A tryptophan on a target helix is the most distinctive feature of this site. Large, flat and mostly nonpolar, it sits among methionines and valines, and a binder that covers it must bring side chains that are comfortable away from water. The protein that carries it is an Lrp/AsnC family transcriptional regulator from Tabrizicola, a member of a widespread family of proteins that control gene expression in bacteria.

Target sequence: MQIDDTDRRILRHWLAEPGLERSALAERAGVTPATLWRRLDRLRAGGVIQRERAVIDWRALGYAVEVSLRFALDKTNPRAFDEFIAAAREVPEVTSIETFLGRVDMRLTVIARDMGHWTGIYRDRILTLPHIAEVEALMLVSTIKETGGLPL

The tryptophan is W118. Beside it on the target's helices lie M115, T119, Y122 and R123, with R59 on another stretch of helix. Strand residues V65, V67 and E134 to A137 extend the surface, and loop residues I132, M139 and L140 border it.

The binder is a small helical protein of 89 residues.

Starting binder sequence: SKKKRLLLKQVEINIQLLEQLIEEGEINEKDIEKDIKEFIEMFKEYVDEMEKAAEKMLKKLKGSKDKQQKEIIEIFLDLVREYKKENNQ

The two are predicted to dock like this:
């Protein structure tokens, strides 16, 4: 699928102001509403637009704790990644599971209501994950930049 | 042994988390003691190791700019030692 200058303008304005009504987005991008609709459909069908979702503040829902855990796995078992991932998927408080090349093999993001809830999750759910060789926690202090402006 | 080592990493994790929660205004000093006591109780068979881990952390912070983390570790140590006295009858 090829992306032209019109597609880039549409995406630029959409990412800068995600809540725009479609007519306003069309105006910003300098296209008719009909053209906007056809371009968005093509971008979705082609997989350029992957999904739209709400981003919710966990603290507003009562989750005061968020911890990023980085793991090195014991890879002598060829199923180490598959078994770790399968087990980690069963932990409801794990909101993100990522794999890496390098010294870190896996990263999990864990949320909890409070310190006691977190402590129990770590002991009962995280340490029971198979094939852990090492674990390191990183505490998110702030997000300085996040996706909202691609180089378009 | 490996599971014990991984479990004891929680001492460092929880101390860092307490510091973050205080900085964010989510808990106060009274809540920190309650949280630490619950943590110690959950890991009561490792109180000696927890004490050693916290002492090691405190040594690393000698002359450190992080006064709050040092204070949290000192409270943790006081409570671990208090727990040992109460339960080593």
């Amino acid at each position: 699928m090829q992306i032209d200058d019109t597609d880039r303008r549409i995406l630029r304005h959409w990412l800068a102001e995600p809540g725009l009504e479609r007519s306003a987005l069309a105006e910003r991008a300098g296209v008719t509403p009909a053209t906007l609709w056809r371009r968005l459909d093509r971008l979705r069908a082609g997989g350029v637009i992957q999904r739209e979702r709400a981003v919710i503040d966990w603290r507003a829902l009562g989750y005061a704790v968020e911890v990023s855990l980085r793991f090195a796995l014991d890879k002598t078992n060829p199923r180490a990644f598959d078994e770790f991932i399968a087990a980690a998927r069963e932990v409801p408080e794990v909101t993100s599971i990522e794999t890496f090349l390098g010294r870190v093999d896996m990263r999990l993001t864990v949320i909890a209501r409070d310190m006691g809830h977190w402590t129990g999750i770590y002991r009962d759910r995280i340490l029971t994950l198979p094939h852990i060789a090492e674990v390191e926690a990183l505490m998110l202090v702030s997000t300085i930049k996040e996706t909202g402006g691609l180089p378009l | 042994s490996k599971k014990k080592r991984l479990l004891l990493k929680q001492v460092e994790i929880n101390i860092q988390l307490l510091e973050q929660l205080i900085e964010e205004g989510e808990i106060n000093e009274k809540d920190i003691e309650k949280d630490i006591k619950e943590f110690i109780e959950m890991f009561k068979e490792y109180v000696d190791e927890m004490e050693k881990a916290a002492e090691k952390m405190l040594k690393k912070l000698k002359g450190s700019k992080d006064k709050q983390q040092k204070e949290i570790i000192e409270i943790f140590l006081d409570l671990v030692r208090e727990y040992k006295k109460e339960n080593n009858q």

Its first helix does most of the work. Binder L17 sat against target V65, M115, W118 and M139, and I13 against W118, Y122, A137 and M139. Around this greasy center, binder R5 formed a salt bridge with target E134, E24 formed another with R59, and Q10 and Q20 hydrogen-bonded to the target's backbone at T119 and L140. The second helix added F39, M42 and F43, all near T119. The structures and the effects on binding described here are all computed, not measured, and may be mistaken.

### Round 1: Q10G + E38Q

The likely effect of Q10G + E38Q, according to the model, was that binding got stronger, and both mutations were carried forward. On the first helix, Q10 had used its side chain to hydrogen-bond to the backbone of target T119 and had rested on T119 and Y122. G10 has no side chain to do either and only grazed Y122. On the second helix, E38 had touched nothing steadily, while Q38 lightly met G116. Those changes alone do not explain the gain. Elsewhere, binder K2 paired with target D74, R5 hydrogen-bonded to the backbone of A133, and L21 reached M115, which may have compensated.

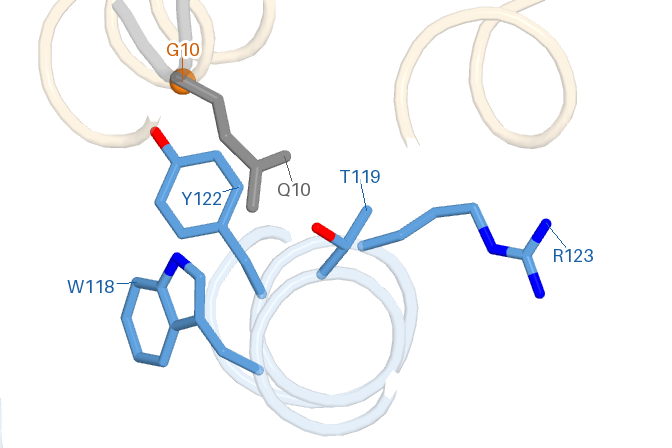
Close-up of Q10G, with the old side chain in gray, the new one in orange and target residues W118, T119, Y122 and R123 in blue. Dashes in these pictures mark polar contacts in a single prediction; the discussion ignores those that don't recur across predictions.

### Round 2: N14F + E24R

In summary, N14F + E24R was a predicted improvement, and the pair joined the best design so far. Both positions are on the first helix. N14 had been lying against target M115, and F14 kept that contact with a larger, nonpolar ring, which probably suits a methionine better than an amide does. E24R is harder to read. It gave up a salt bridge with target R59 and put a second positive charge near it, though R24 also hydrogen-bonded to the backbone of A64. Since the mutations came together, their separate effects are unknown.

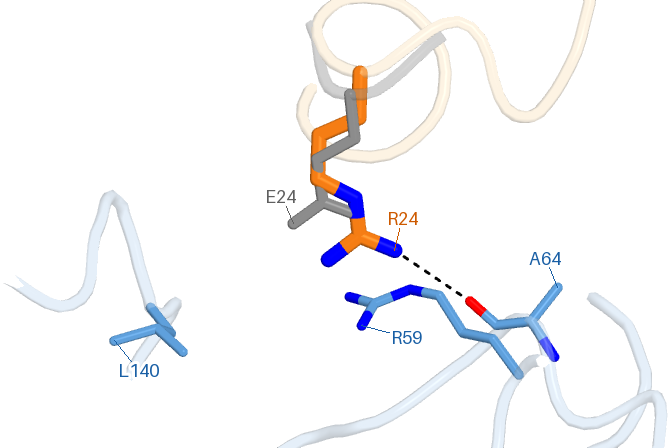
Close-up of E24R, with target residues R59, A64 and L140.

### Round 3: Q16K + R24Q + D35G + M42F

The model's output for Q16K + R24Q + D35G + M42F was impaired binding to the target, so the best design so far stayed as it was. On the first helix, Q16 had rested on target M139, which K16 only grazed, while Q24 replaced a like charge near R59 with a hydrogen bond to it. On the second helix, F42 kept M42's contacts with T119 and R123 and added G120. D35, however, had lain against M115, and G35 touched nothing steadily. That lost contact may have contributed, but four mutations moved at once.

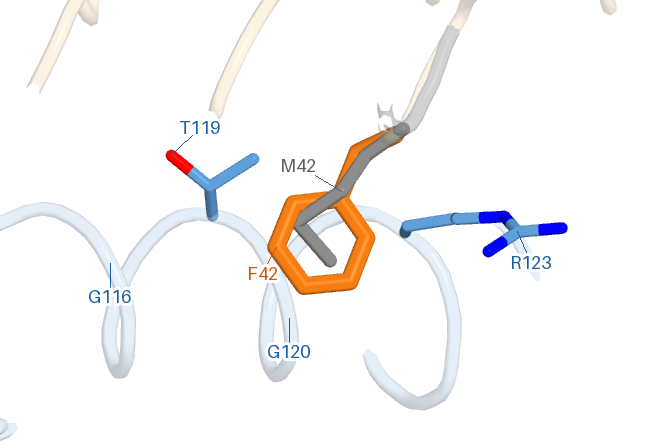
Close-up of M42F, with target residues G116, T119, G120 and R123.

### Round 4: R5Q + L17N

The likely effect of R5Q + L17N was that binding got weaker, by the model's estimate, and neither mutation was kept. Both lie on the first helix. R5 had hydrogen-bonded to the backbone of target A133, and Q5 made no steady contact. L17 had been buried against V65, V67, M115, W118 and M139, whereas N17 kept only M115 and M139. A polar amide is probably a poor match for such a nonpolar pocket, although the loss at position 5 may share the blame.

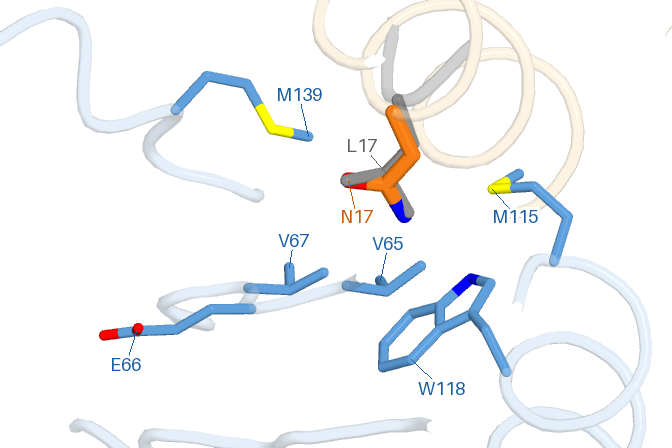
Close-up of L17N, with target residues V65, E66, V67, M115, W118 and M139.

### Round 5: Q20L + K37Y

In summary, Q20L + K37Y was a neutral change as predicted, and the best design so far was left alone. Q20, on the first helix, had hydrogen-bonded to the backbone of target L140. L20 cannot do so through its side chain and only lightly met M139 and L140. On the second helix, position 37 had no steady contact either as lysine or as tyrosine. New contacts from binder I13 to M139 and from R24 to the backbone of L140 may have offset the lost hydrogen bond.

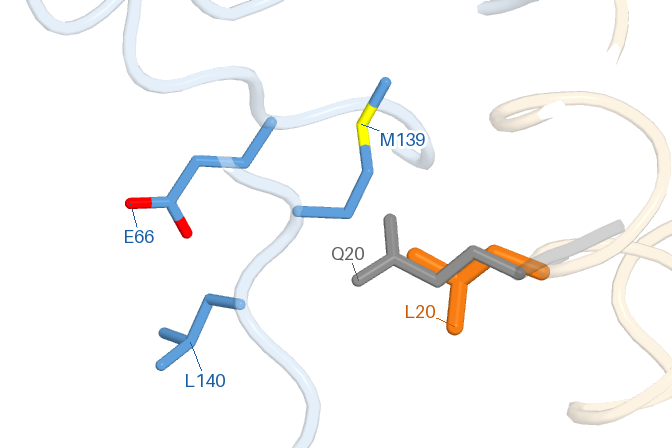
Close-up of Q20L, with target residues E66, M139 and L140.

### Round 6: Q20N + R24K

For Q20N + R24K, the model's output was unaltered binding to the target, and neither mutation was carried forward. N20, one carbon shorter than Q20, lost the hydrogen bond to the backbone of target L140 but rested on M139 instead. K24 kept the positive charge of R24 and exchanged a hydrogen bond to the backbone of A64 for one to that of L140. This edge of the site may tolerate such exchanges because each loss was matched by another contact.

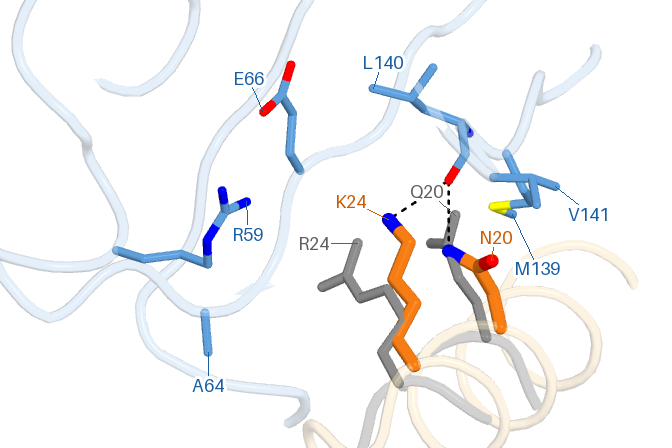
Close-up of Q20N + R24K, with target residues R59, A64, E66, M139, L140 and V141.

### Round 7: L6F + K9E

The likely effect of L6F + K9E was predicted to be weaker binding, and the best design so far stood. Both positions are near the start of the first helix. F6 kept the backbone hydrogen bond to target Y122 and spread over more of the surface than L6 had, adding A133 and E134 to L127, I132 and V135. K9 had rested on V135, but E9 only grazed it and Y122. Losing that contact may have hurt. The extra contacts of F6 evidently did not guarantee a better prediction, and the two effects cannot be separated.

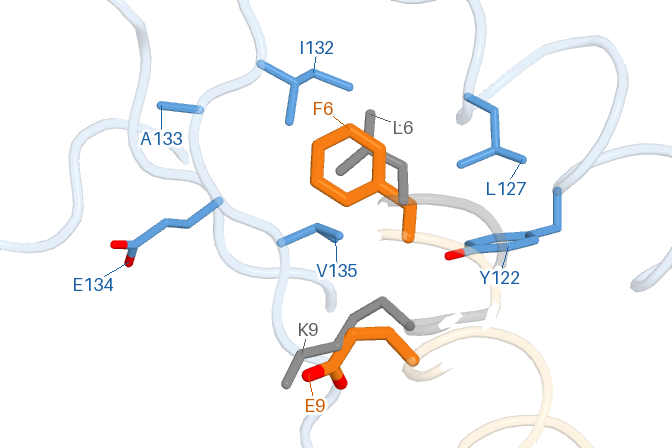
Close-up of L6F + K9E, with target residues Y122, L127, I132, A133, E134 and V135.

### Round 8: L17M + L18F + Q20L + E26G

In summary, L17M + L18F + Q20L + E26G was a large predicted setback, and all four mutations were dropped. On the first helix, M17 touched the same five target residues as L17, and F18 still met M115 as L18 had. L20 lost its hydrogen bond to the backbone of L140 and moved onto V141. In the loop after the helix, E26 had formed a salt bridge with R59, and G26 made no steady contact. Losing that charge pair may have contributed, but the contacts do not account for so large a drop.

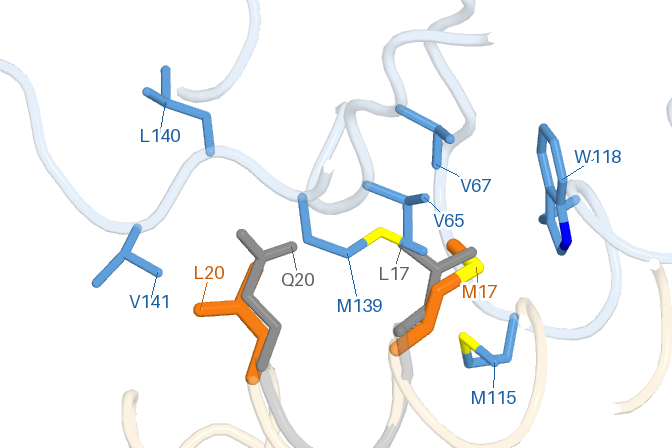
Close-up of L17M + Q20L, with target residues V65, V67, M115, W118, M139, L140 and V141.

### Round 9: L21G + F39W

The model's output for L21G + F39W was unaltered binding to the target, and the best design so far did not change. L21, on the first helix, had rested on target M115, and G21 left that contact empty. F39, on the second helix, had lain against T119, and the larger W39 covered T119 and Y122. Binder I27 also moved onto M115. These gains may have balanced the loss at position 21.

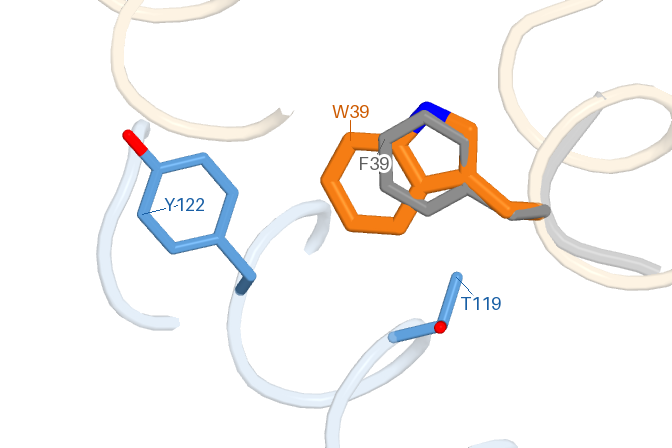
Close-up of F39W, with target residues T119 and Y122.

### Round 10: L17V + D35S

The likely effect of L17V + D35S was that binding got neither stronger nor weaker, as far as the model could tell, so neither was adopted. V17 is smaller than L17 and gave up target V67 and W118, but it held V65, M115 and M139. On the second helix, S35 still met M115, as D35 had. Position 17 stayed nonpolar here, which may be why losing some contacts cost so little.

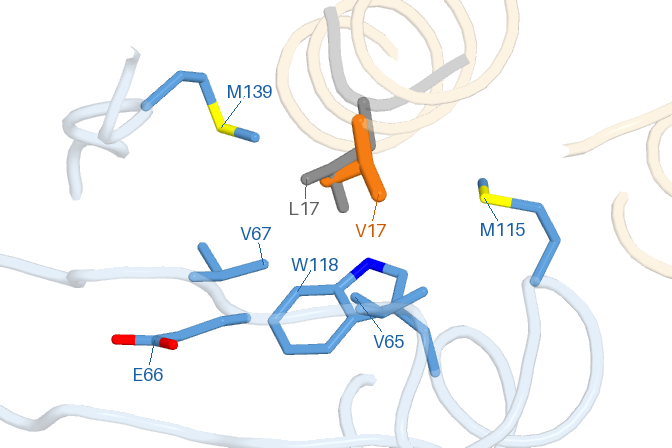
Close-up of L17V, with target residues V65, E66, V67, M115, W118 and M139.

### Round 11: K3R + L17I + F39A + Y46D

In summary, K3R + L17I + F39A + Y46D was a predicted improvement, and all four mutations were carried forward. On the first helix, R3 lightly met target L127, where K3 had no steady contact, and I17 touched the same five residues as L17. On the second helix, A39 only grazed T119, which F39 had covered more fully. Position 46, in a loop, made no steady contact before or after. The contacts do not explain the gain, and none of the four can be given the credit.

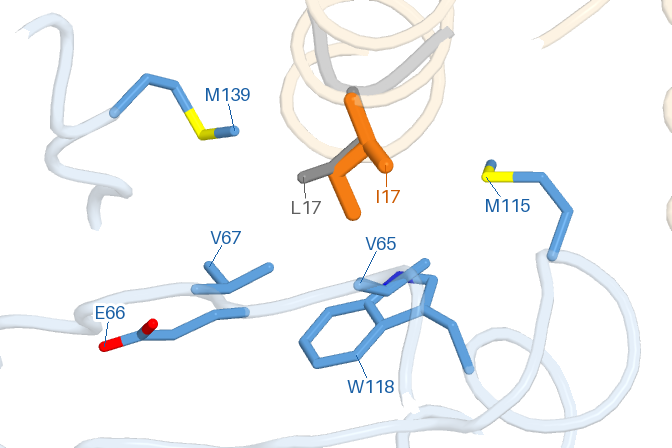
Close-up of L17I, with target residues V65, E66, V67, M115, W118 and M139.

### Round 12: Q16E + L18I + R24Q + E26Q

For Q16E + L18I + R24Q + E26Q, the model's output was unaltered binding to the target, and the best design so far remained. E16 only grazed target M139, where Q16 had rested more firmly, and I18 kept L18's contact with M115. Around R59 there was a trade. Q24 replaced a like charge with a hydrogen bond to R59, while Q26 gave up E26's salt bridge and kept only light contact. The two changes may have cancelled out.

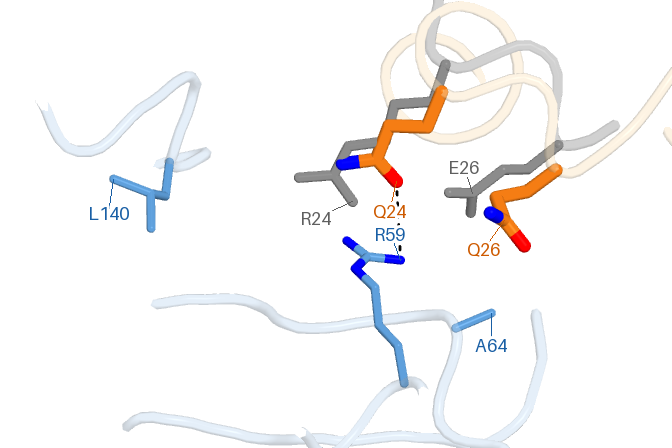
Close-up of R24Q + E26Q, with target residues R59, A64 and L140.

### Round 13: L7I + R24K + Q38E + D46Y

The likely effect of L7I + R24K + Q38E + D46Y was predicted to be neither stronger nor weaker binding, and none was kept. I7 grazed target L127 just as L7 had, and E38 grazed G116 just as Q38 had. K24 made no steady contact, where R24 had been a like charge close to R59. Position 46 again touched nothing. With so little altered at the interface, a flat result is unsurprising.

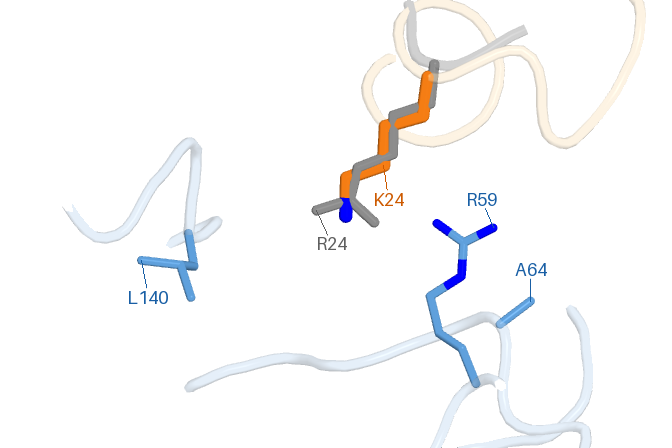
Close-up of R24K, with target residues R59, A64 and L140.

### Round 14: K2A + D35N

In summary, K2A + D35N was a neutral change by prediction, and the best design so far was retained. At the start of the first helix, K2 had rested on target I132, and A2 was too small to keep a steady contact. On the second helix, N35 held M115 as D35 had, though nearby M42 lost its contact with R123. The contact from K2 was probably worth little.

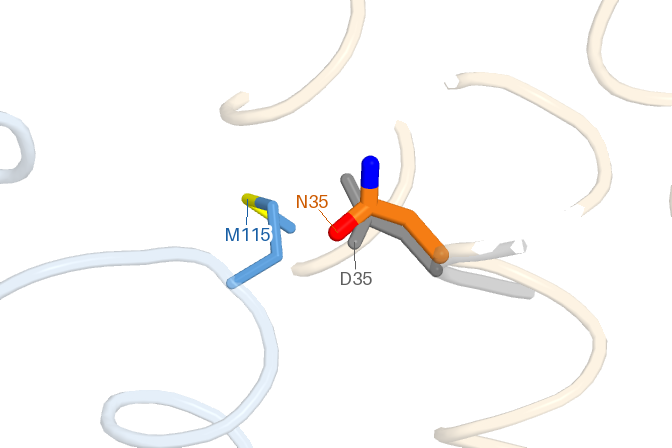
Close-up of D35N, with target residue M115.

### Round 15: K2Q + I17M + E26Y + M42T

The model's output for K2Q + I17M + E26Y + M42T was impaired binding to the target, and all four were set aside. Q2 only grazed target I132. M17 lost V65 but kept the other four contacts of I17. T42 kept the contacts of M42 with T119 and R123. In the loop, Y26 replaced E26's salt bridge to R59 with contacts to V141, including a hydrogen bond to its backbone. Binder I13 also came away from W118. The lost charge pair may have mattered, but this round cannot isolate it.

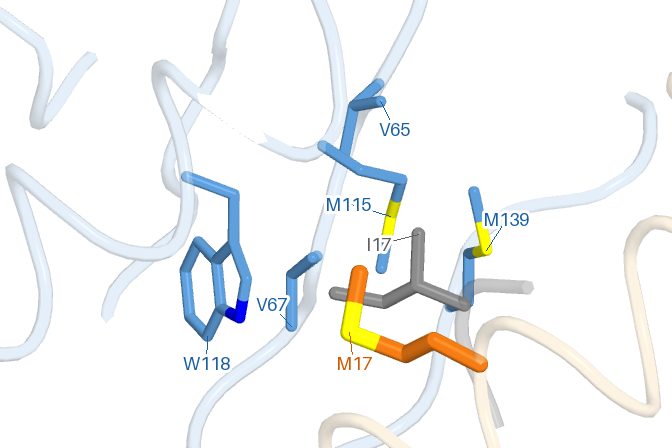
Close-up of I17M, with target residues V65, V67, M115, W118 and M139.

### Round 16: L6K + L7I

The likely effect of L6K + L7I, in the model's view, was that binding got neither stronger nor weaker, and the best design so far was unchanged. K6 kept the backbone hydrogen bond to target Y122 and the contacts with L127 and I132, and its side chain added a hydrogen bond to the backbone of L127. I7 grazed L127 as L7 had. Lysine's long carbon chain may let it stand in for leucine at this position.

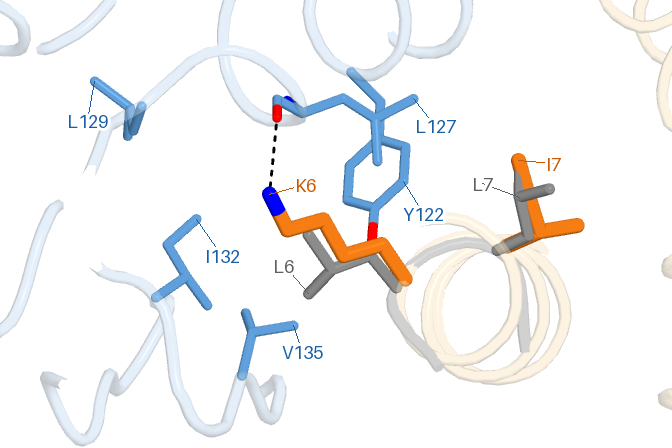
Close-up of L6K + L7I, with target residues Y122, L127, L129, I132 and V135.

### The final design

The overall best was the design that emerged from round 11. It carries K3R, Q10G, N14F, L17I, E24R, E38Q, F39A and Y46D, and its binding is predicted to be far better than that of the starting binder.

Final binder sequence: SKRKRLLLKGVEIFIQILEQLIERGEINEKDIEKDIKQAIEMFKEDVDEMEKAAEKMLKKLKGSKDKQQKEIIEIFLDLVREYKKENNQ

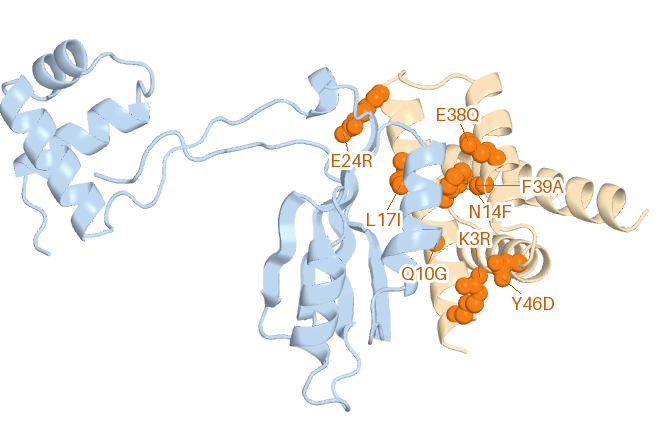
The whole final complex, with the target in pale blue, the binder in pale orange and the side chains that differ from the start as orange spheres.

### What this target wants from a binder

The predictions favor a first helix that presents a nonpolar face to the target's M115, W118 and M139. Position 17 is its center. Isoleucine is in the best design, leucine served before it, and valine was neutral alongside D35S. Asparagine appeared only in a losing round, and so did methionine, twice, always with other mutations. A branched, nonpolar side chain is therefore the safer choice, and a polar one is best avoided. Phenylalanine at 14 and leucine at 18 also suit M115, and isoleucine at 18 was tolerated.

Around this core, the predictions favor keeping arginine at 5, for its hydrogen bond to the target's backbone, and lysine at 9, beside V135. Their replacements appeared only in losing rounds, though never alone. Glutamate at 26 pairs with target R59. Glycine and tyrosine there came with predicted losses, while glutamine was neutral when R24Q accompanied it. Position 24 is more forgiving: arginine is in the best design, and lysine was neutral twice.

On the second helix, position 35 needs a small polar side chain that reaches M115. Aspartate, serine and asparagine all did, while glycine did not and fell in a losing round. Methionine at 42 is worth keeping, since phenylalanine and threonine both appeared in losing rounds, though their contacts do not show why. Positions 2, 7 and 20 leave more freedom. Finally, more contact is not always better: L6F widened its reach in a round that was predicted to lose, and F39A gave contact up in one that was predicted to win.